Mutating a minibinder against a CENP-V/GFA domain-containing protein

The target is a CENP-V/GFA domain-containing protein: MDEIALPLEGTCRCGATRFRITAAPMMTAACHCTGCQRMSSSAFSLTAMVQAEGFELLQGEPVLGGLRNPELQHSFCPACLTWMFTRLPEHGMVNVRPTMFDDLSWFSPFIETWTKTKLPWAQTGATHGFEEFPPMERFGELMADYAQRRG

The starting binder is: GKDDDDDDDDLKKIKKLKKKLKEYRKAYRKAKKEYKKAKKSGDGDDDDIEKAKYLMAMAVMMIMMDSDLLDQILILERRRR

This is the structural model for those sequences.
Amino acid sequence: MDEIALPLEGTCRCGATRFRITAAPMMTAACHCTGCQRMSSSAFSLTAMVQAEGFELLQGEPVLGGLRNPELQHSFCPACLTWMFTRLPEHGMVNVRPTMFDDLSWFSPFIETWTKTKLPWAQTGATHGFEEFPPMERFGELMADYAQRRG
Amino acid sequence: GKDDDDDDDDLKKIKKLKKKLKEYRKAYRKAKKEYKKAKKSGDGDDDDIEKAKYLMAMAVMMIMMDSDLLDQILILERRRR
Repeated sequence: MDEIALPLEGTCRCGATRFRITAAPMMTAACHCTGCQRMSSSAFSLTAMVQAEGFELLQGEPVLGGLRNPELQHSFCPACLTWMFTRLPEHGMVNVRPTMFDDLSWFSPFIETWTKTKLPWAQTGATHGFEEFPPMERFGELMADYAQRRG
Repeated sequence: GKDDDDDDDDLKKIKKLKKKLKEYRKAYRKAKKEYKKAKKSGDGDDDDIEKAKYLMAMAVMMIMMDSDLLDQILILERRRR
């Protein structure tokens, strides 16, 4: 299992927006909801959840996309319109699209959510799957399992 | 024209999702308080630091649920317009 090498940089498709993380993701996921399918033009979106203190914009001025809600700041490169990350300022978190990173060797989705709209052929390899969201009573178990697997 | 029954069903979904979001935000605030308390009392005590990490991991899960629920609420609210 490859360990994440920090700091780790990422960019949009065209290179105009650059950022880095300095903290290991606290969770990784795939989401099959139809909003994620449409925004990603894919069967699912991928997420690496990073605390905001470990996220740093290096270059560029991302613009809001999606529903443009200030609580869910879906951030796009203004030049190439790549969806790069989503800021959740009320919670001090940044959900990064891991395919933006220069090195993906460490990444795999640990959970997948909203499988009720999952395309039948879409396989993520996630360890745990949920029709909508994990039930709250399983949160502790899931985070402990994630922490053990991440190492 | 969408009929009134579709609007009523969307309103019920929005209310249900907002209630669930409120529950998760309350749980998040509680977990964050416990994390801060554990960090203050953990003057290098490994057990207190591990408890704080566990509580923060629970808060991360709740934050992820919060973002998904909010997005669904916003989609449904736009459908009603």

All structures and outcomes here are computed predictions, untested by experiment.

The first candidate changes binder Y54, which rests on target G140, binder A57, on target M143, and binder M61, among target M27, I111, P134, F139 and M143. Are Y54F, A57G and M61L likely to make the binder stickier? No, binding is likely about unchanged, so the starting design remains the parent sequence. F54 meets target M143, G57 and L61 only graze the target, and binder Y28 gains a hydrogen bond to the backbone of target H91. Gains and losses may cancel.

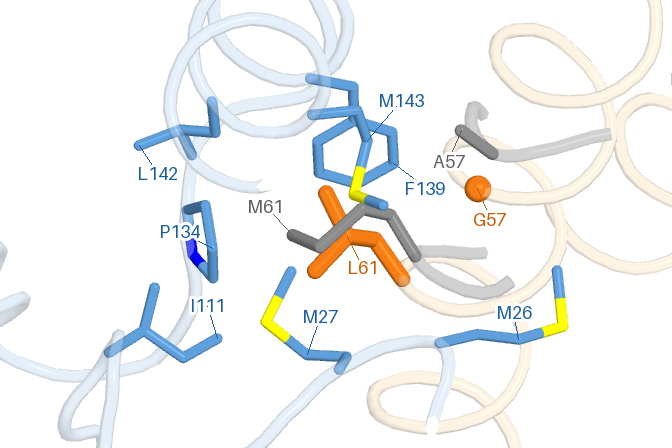
M61L and A57G near target M26, I111 and M143, with old side chains gray, new ones orange and target residues blue. In every panel, a dashed line is a polar contact in that particular model; the discussion ignores those that don't recur across predictions.

Binder Y28 brushes target H91, M58 lies on target F139, and I63 sits against target M49, H91 and M93. Is predicted binding preserved, improved or reduced following Y28E, M58E and I63Y? Reduced, and the parent sequence stays. No reliable bound arrangement emerges. A charge beside a phenyl ring or a bulky tyrosine between methionines could each be responsible.

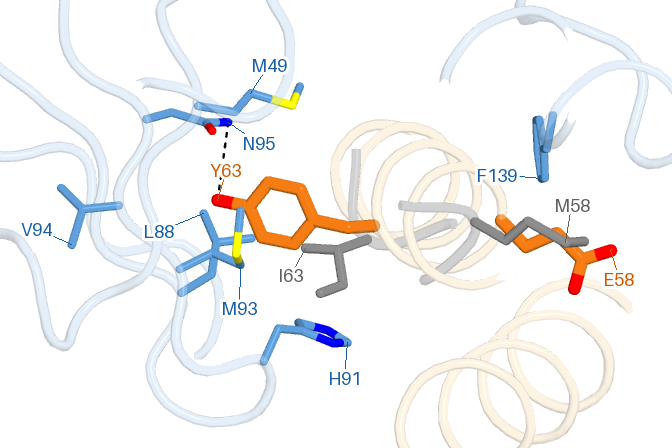
I63Y and M58E with target M49, H91, M93 and F139.

Binder K16 and E23 have no stable partners, while R78 lies against target L67 and hydrogen bonds to its backbone. What happens to binding in the K16R, E23G, R78A variant? It likely goes up, and this becomes the parent sequence. R16 forms a salt bridge with target E132, despite the nearby positive charge of target K116. G23 grazes target M136, A78 still touches L67, and binder Y24 adds contacts with target F139 and the P134 backbone. The gains along the first helix plausibly outweigh the lost hydrogen bond.

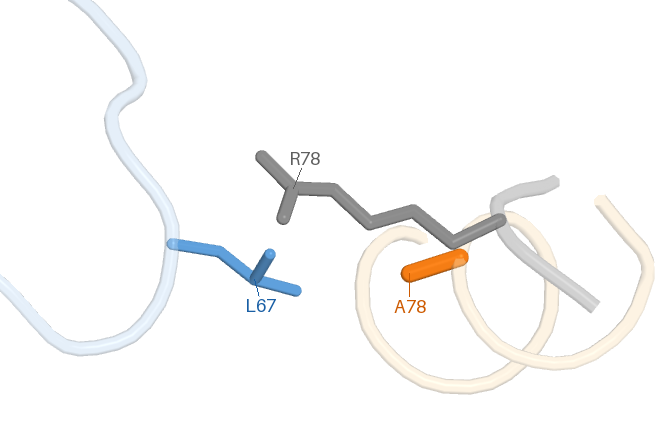
R78A beside target L67.

Binder M61 touches target F139 and M143, S67 touches target L88, and L74 touches target N69. Is the M61E, S67I, L74T variant predicted to strengthen or weaken binding? It is predicted to weaken it greatly, and is dropped. The binder cannot be placed with confidence. The cost of burying a carboxylate among nonpolar residues makes M61E a suspect, though it is not tested alone.

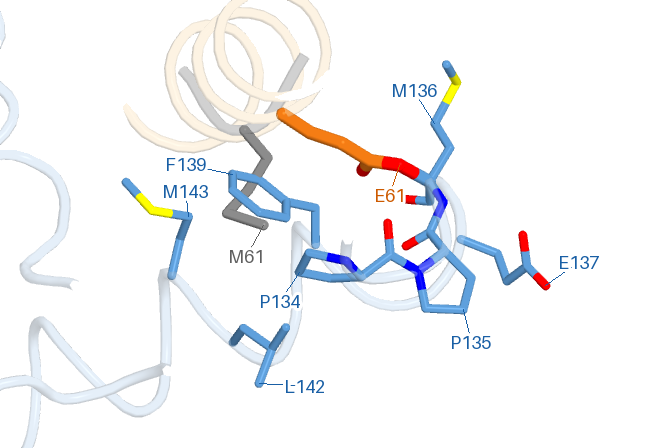
M61E among target P134, F139, L142 and M143.

Binder D68 lies on target F133, while D71 touches target L72 and hydrogen bonds to target H74. Are D68P and D71E likely to make the binder stickier? No, likely less sticky, so neither is kept. P68 meets target C33 instead of F133, and E71 retains the hydrogen bond. Proline lacks a backbone amide hydrogen and may distort the second helix.

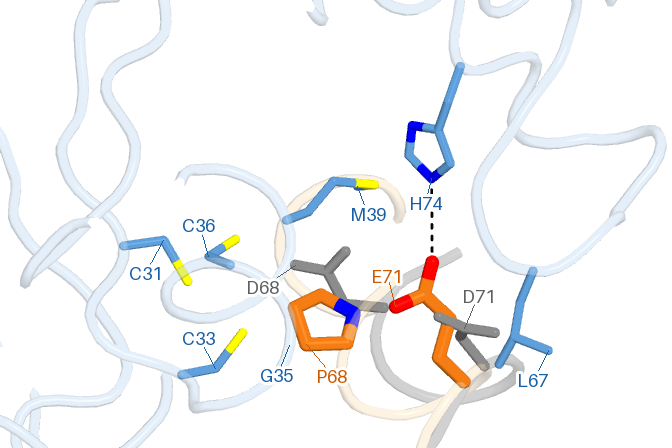
D71E and D68P near target C33 and H74, with the old binder laid onto the new pose.

Binder D48 makes no lasting contact, and M62 rests on target F139. Is predicted binding preserved, improved or reduced following D48E and M62F? Improved, and both enter the parent sequence. E48 still has no partner, while F62 spans target M136 and F139. A broad ring may cover this nonpolar patch better, although a contribution from E48 cannot be excluded.

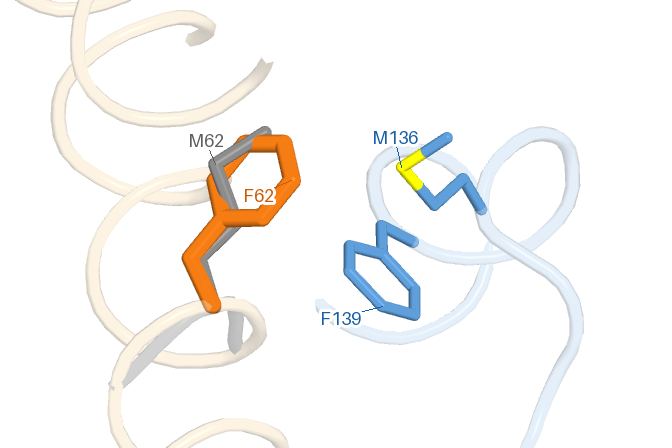
M62F beside target M136 and F139.

Binder Y28 now has no steady partner, A57 touches target M143, and D71 engages target L72 and H74. What happens to binding with Y28Q, A57W and D71Y? It likely goes down sharply, and the parent sequence stands. The binder sits differently, with Q28 grazing target H91, W57 on target F139, and Y71 at target G35 and R38. The large rings may not fit the earlier arrangement.

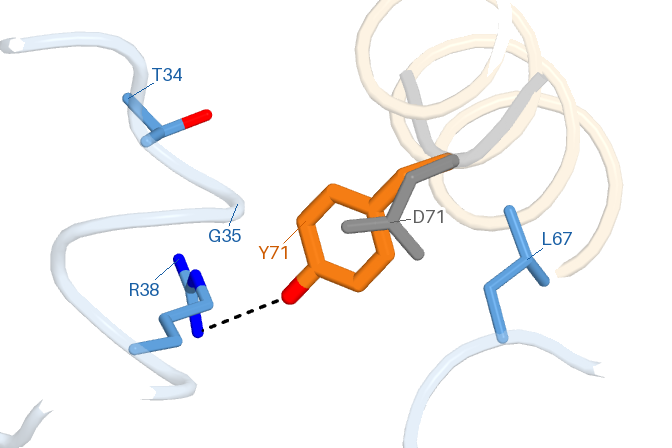
D71Y near target G35 and R38, with the old binder laid onto the new pose.

Binder Y24, S67 and L74 contact target M136, L88 and N69, respectively. Is the Y24M, S67D, L74V variant predicted to strengthen or weaken binding? It is predicted to weaken it severely, and is set aside. No dependable complex forms in the model. Possible causes include a charge against leucine, a lost aromatic ring and valine's poor fit to helices.

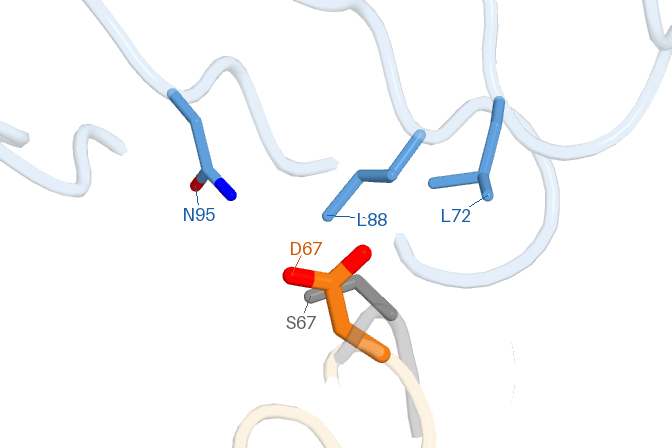
S67D near target L72, L88 and N95, with the variant laid onto the earlier design's pose.

Binder A57 sits on target M143, and its neighbor M58 on target F139. Are A57G and M58L likely to make the binder stickier? Yes, likely stickier, and both are carried forward. G57 only skims M143, L58 keeps F139, and binder Y24 and Y28 settle onto target F139 and H91. Trimming this face may let the helices seat better, but A57G also appears in the neutral first candidate, so glycine alone cannot be credited.

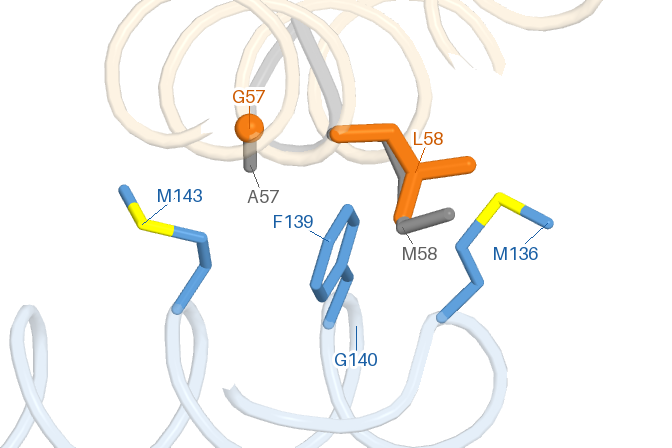
M58L and A57G with target F139 and M143.

Binder K20 lightly touches target E132, and D71 still holds target L72 and H74. Is predicted binding preserved, improved or reduced following K20M and D71E? Roughly preserved, and the parent sequence is unchanged. M20 reaches target F133, while E71 loses the hydrogen bond and only brushes target M39, L72 and H74. New nonpolar contact may offset that loss.

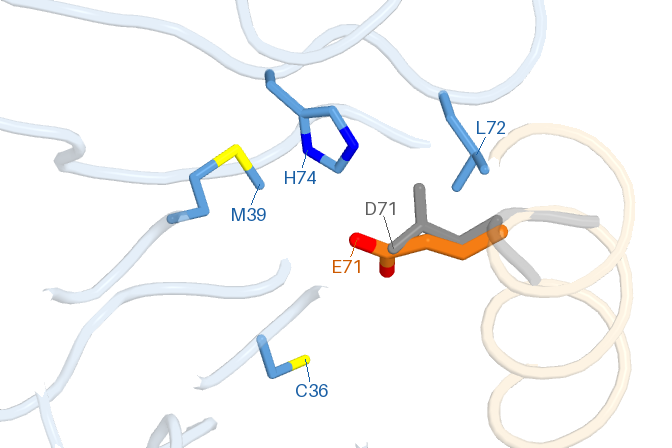
D71E near target M39, L72 and H74.

Binder D66 hydrogen bonds to target H91, and L74 leans on target N69. What happens to binding in the D66A, L74Y variant? It likely goes down, so both are discarded. Y74 keeps N69 and adds a hydrogen bond to it, but A66 has no partner, and binder M64 leaves target M27 and A29. The new bond apparently fails to repay these losses.

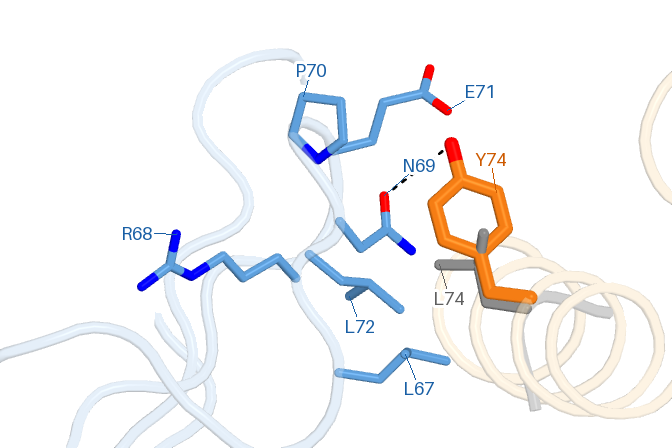
L74Y beside target L67, N69 and L72.

Binder R25 forms a salt bridge with target E71, and A78 touches target L67. Are R25H and A78P predicted to strengthen or weaken binding? They are predicted to weaken it greatly, and are not kept. Neither new residue holds a contact, and binder D71 loses its hydrogen bond to target H74. Histidine is probably too short and too weakly charged to replace arginine, while proline may disrupt the helix end.

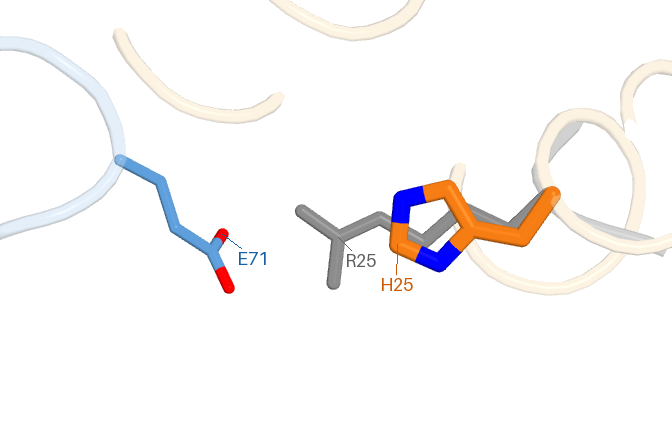
R25H beside target E71.

Binder V60 touches target M26 and M143, M65 covers target F133, P134 and F139, and D68 also meets F133. Are V60T, M65G and D68E likely to make the binder stickier? Yes, likely stickier, giving a new parent sequence. T60 adds target M49, G65 scarcely reaches F133, and E68 hydrogen bonds to target T113 and W114. Binder Y24 and M64 now touch F133, suggesting that removing the methionine makes room for them, though glutamate's longer reach could also matter.

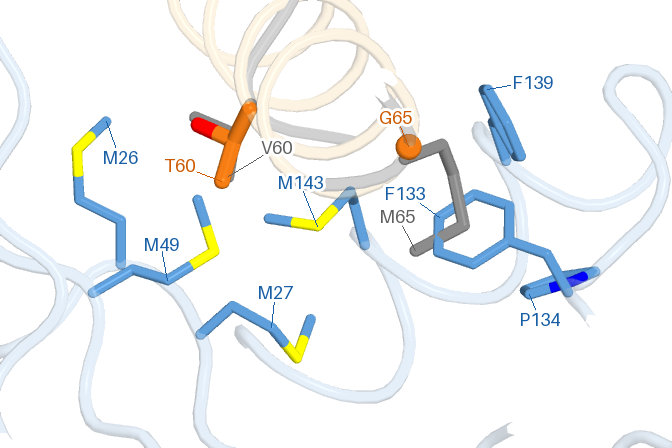
V60T and M65G with target M26, M49, F133 and M143.

Binder M56 lies on target M26, M61 nestles among target I111, F133, F139 and M143, and Q72 touches target C33 and W114. Is predicted binding preserved, improved or reduced following M56K, M61L and Q72N? Reduced, and the parent sequence stays. K56 still touches M26, L61 trades I111 and F133 for target M27 and L142, and N72 loses C33. Shorter reach at 61 and 72, or a charge beside methionine, may explain the decline.

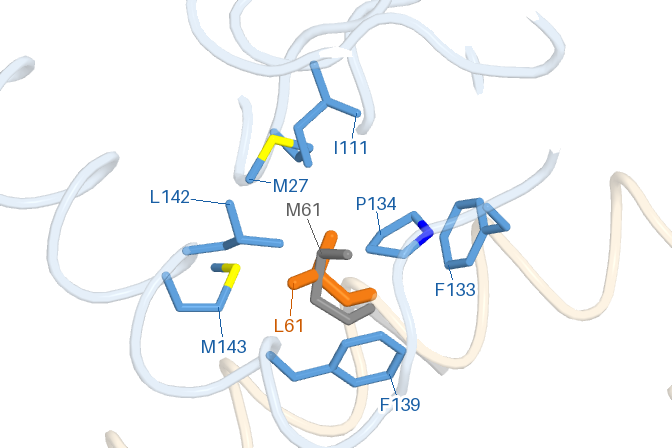
M61L among target M27, I111, F133, F139 and L142.

Binder R25 pairs with target E71, S67 meets target L88, and Q72 meets target C33 and W114. What happens to binding with R25K, S67I and Q72R? It likely goes down, and the candidate is dropped. I67 adds target L72, but R72 keeps only W114, and K25 gives up the salt bridge for slight contact with target E90. Binder R16 also loses its bridge to target E132, so weaker charge pairing is a plausible cause.

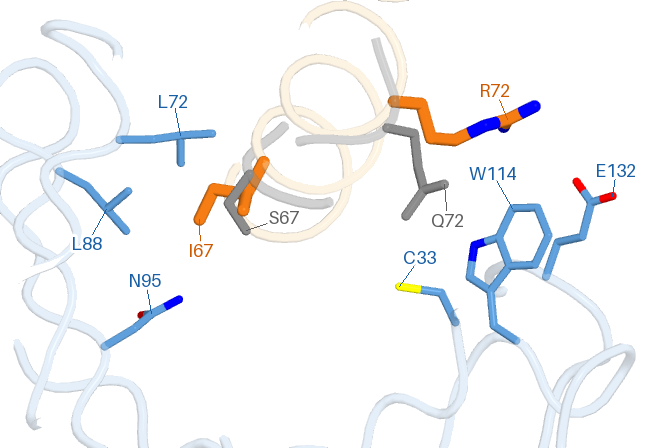
S67I and Q72R with target C33, L72, L88 and W114.

Binder I63 sits against target M49, H91 and M93, E68 engages target T113, W114 and F133, and R79 lies near the like charge of target R38. Is the I63L, E68D, R79L variant predicted to strengthen or weaken binding? It is predicted to weaken it drastically, and is rejected. With no trustworthy placement, contacts cannot explain why. Both candidates that replace I63 end this way, hinting that its shape matters.

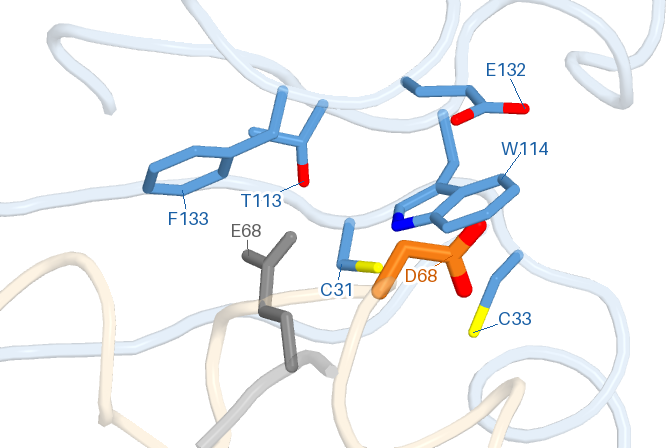
E68D near target T113, W114 and F133, with the variant laid onto the earlier design's pose.

Binder R16 pairs with target E132, F62 covers target M136 and F139, and E68 hydrogen bonds to target T113 and W114. Are R16Q, F62Y and E68L likely to make the binder stickier? Yes, likely stickier, and all three join the parent sequence. Q16 has no steady partner, Y62 keeps both contacts, and L68 rests on target T113 and F133. The contacts alone do not explain the gain, but leucine may be cheaper to bury than glutamate.

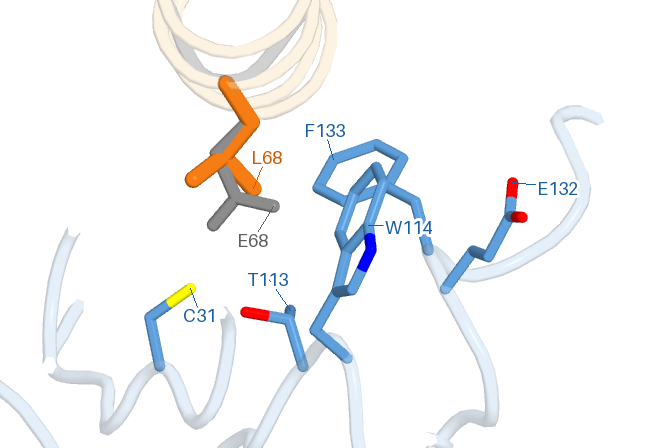
E68L beside target T113, W114 and F133.

Binder G57 skims target M143, and Y62 spans target M136 and F139. Is predicted binding preserved, improved or reduced following G57M and Y62M? Greatly reduced, so the parent sequence stands. M57 presses on M143, while M62 keeps only F139. Added bulk at 57 and the loss of the ring at 62 may both spoil the fit.

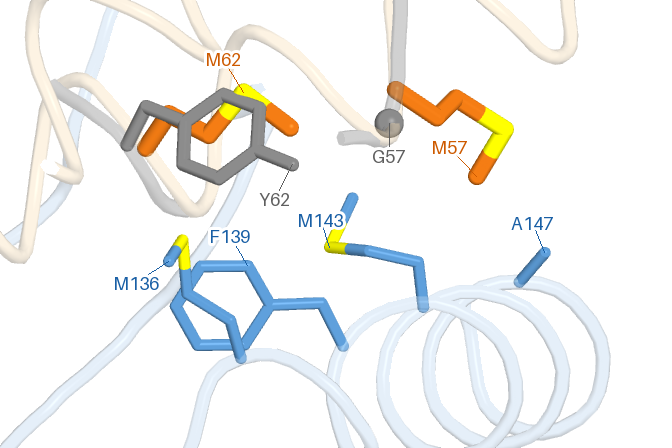
G57M and Y62M with target M136, F139 and M143.

The best design carries K16Q, E23G, D48E, A57G, M58L, V60T, M62Y, M65G, D68L and R78A. It has a confidently modelled interface and is predicted to bind far better than the start: GKDDDDDDDDLKKIKQLKKKLKGYRKAYRKAKKEYKKAKKSGDGDDDEIEKAKYLMGLATMYIMGDSLLLDQILILEARRR

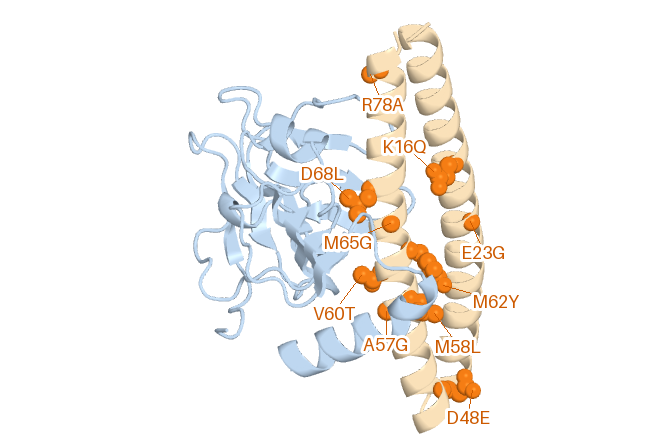
The final complex, with the target pale blue, the binder pale orange and side chains that differ from the start as orange spheres.

The predictions favor a largely nonpolar face on the binder's second helix. Binder L58, M61 and an aromatic residue at 62 surround target F139, while M56, T60, I63 and M64 cover a surface including target M26, M49 and M93. Small residues suit binder positions 57 and 65, and leucine suits 68, beside target F133. The first helix contributes Y24 and Y28 for packing and R25 for a salt bridge with target E71. Binder D71 supplies a hydrogen bond to target H74, and Q72 reaches target C33 and W114.

The predictions disfavor candidates with charges at binder positions 56, 58, 61 or 67, bulk at 57, proline in the second helix, or replacements for R25, I63, S67 or L74. Because every mutation arrives with others, these preferences are inferences from combinations.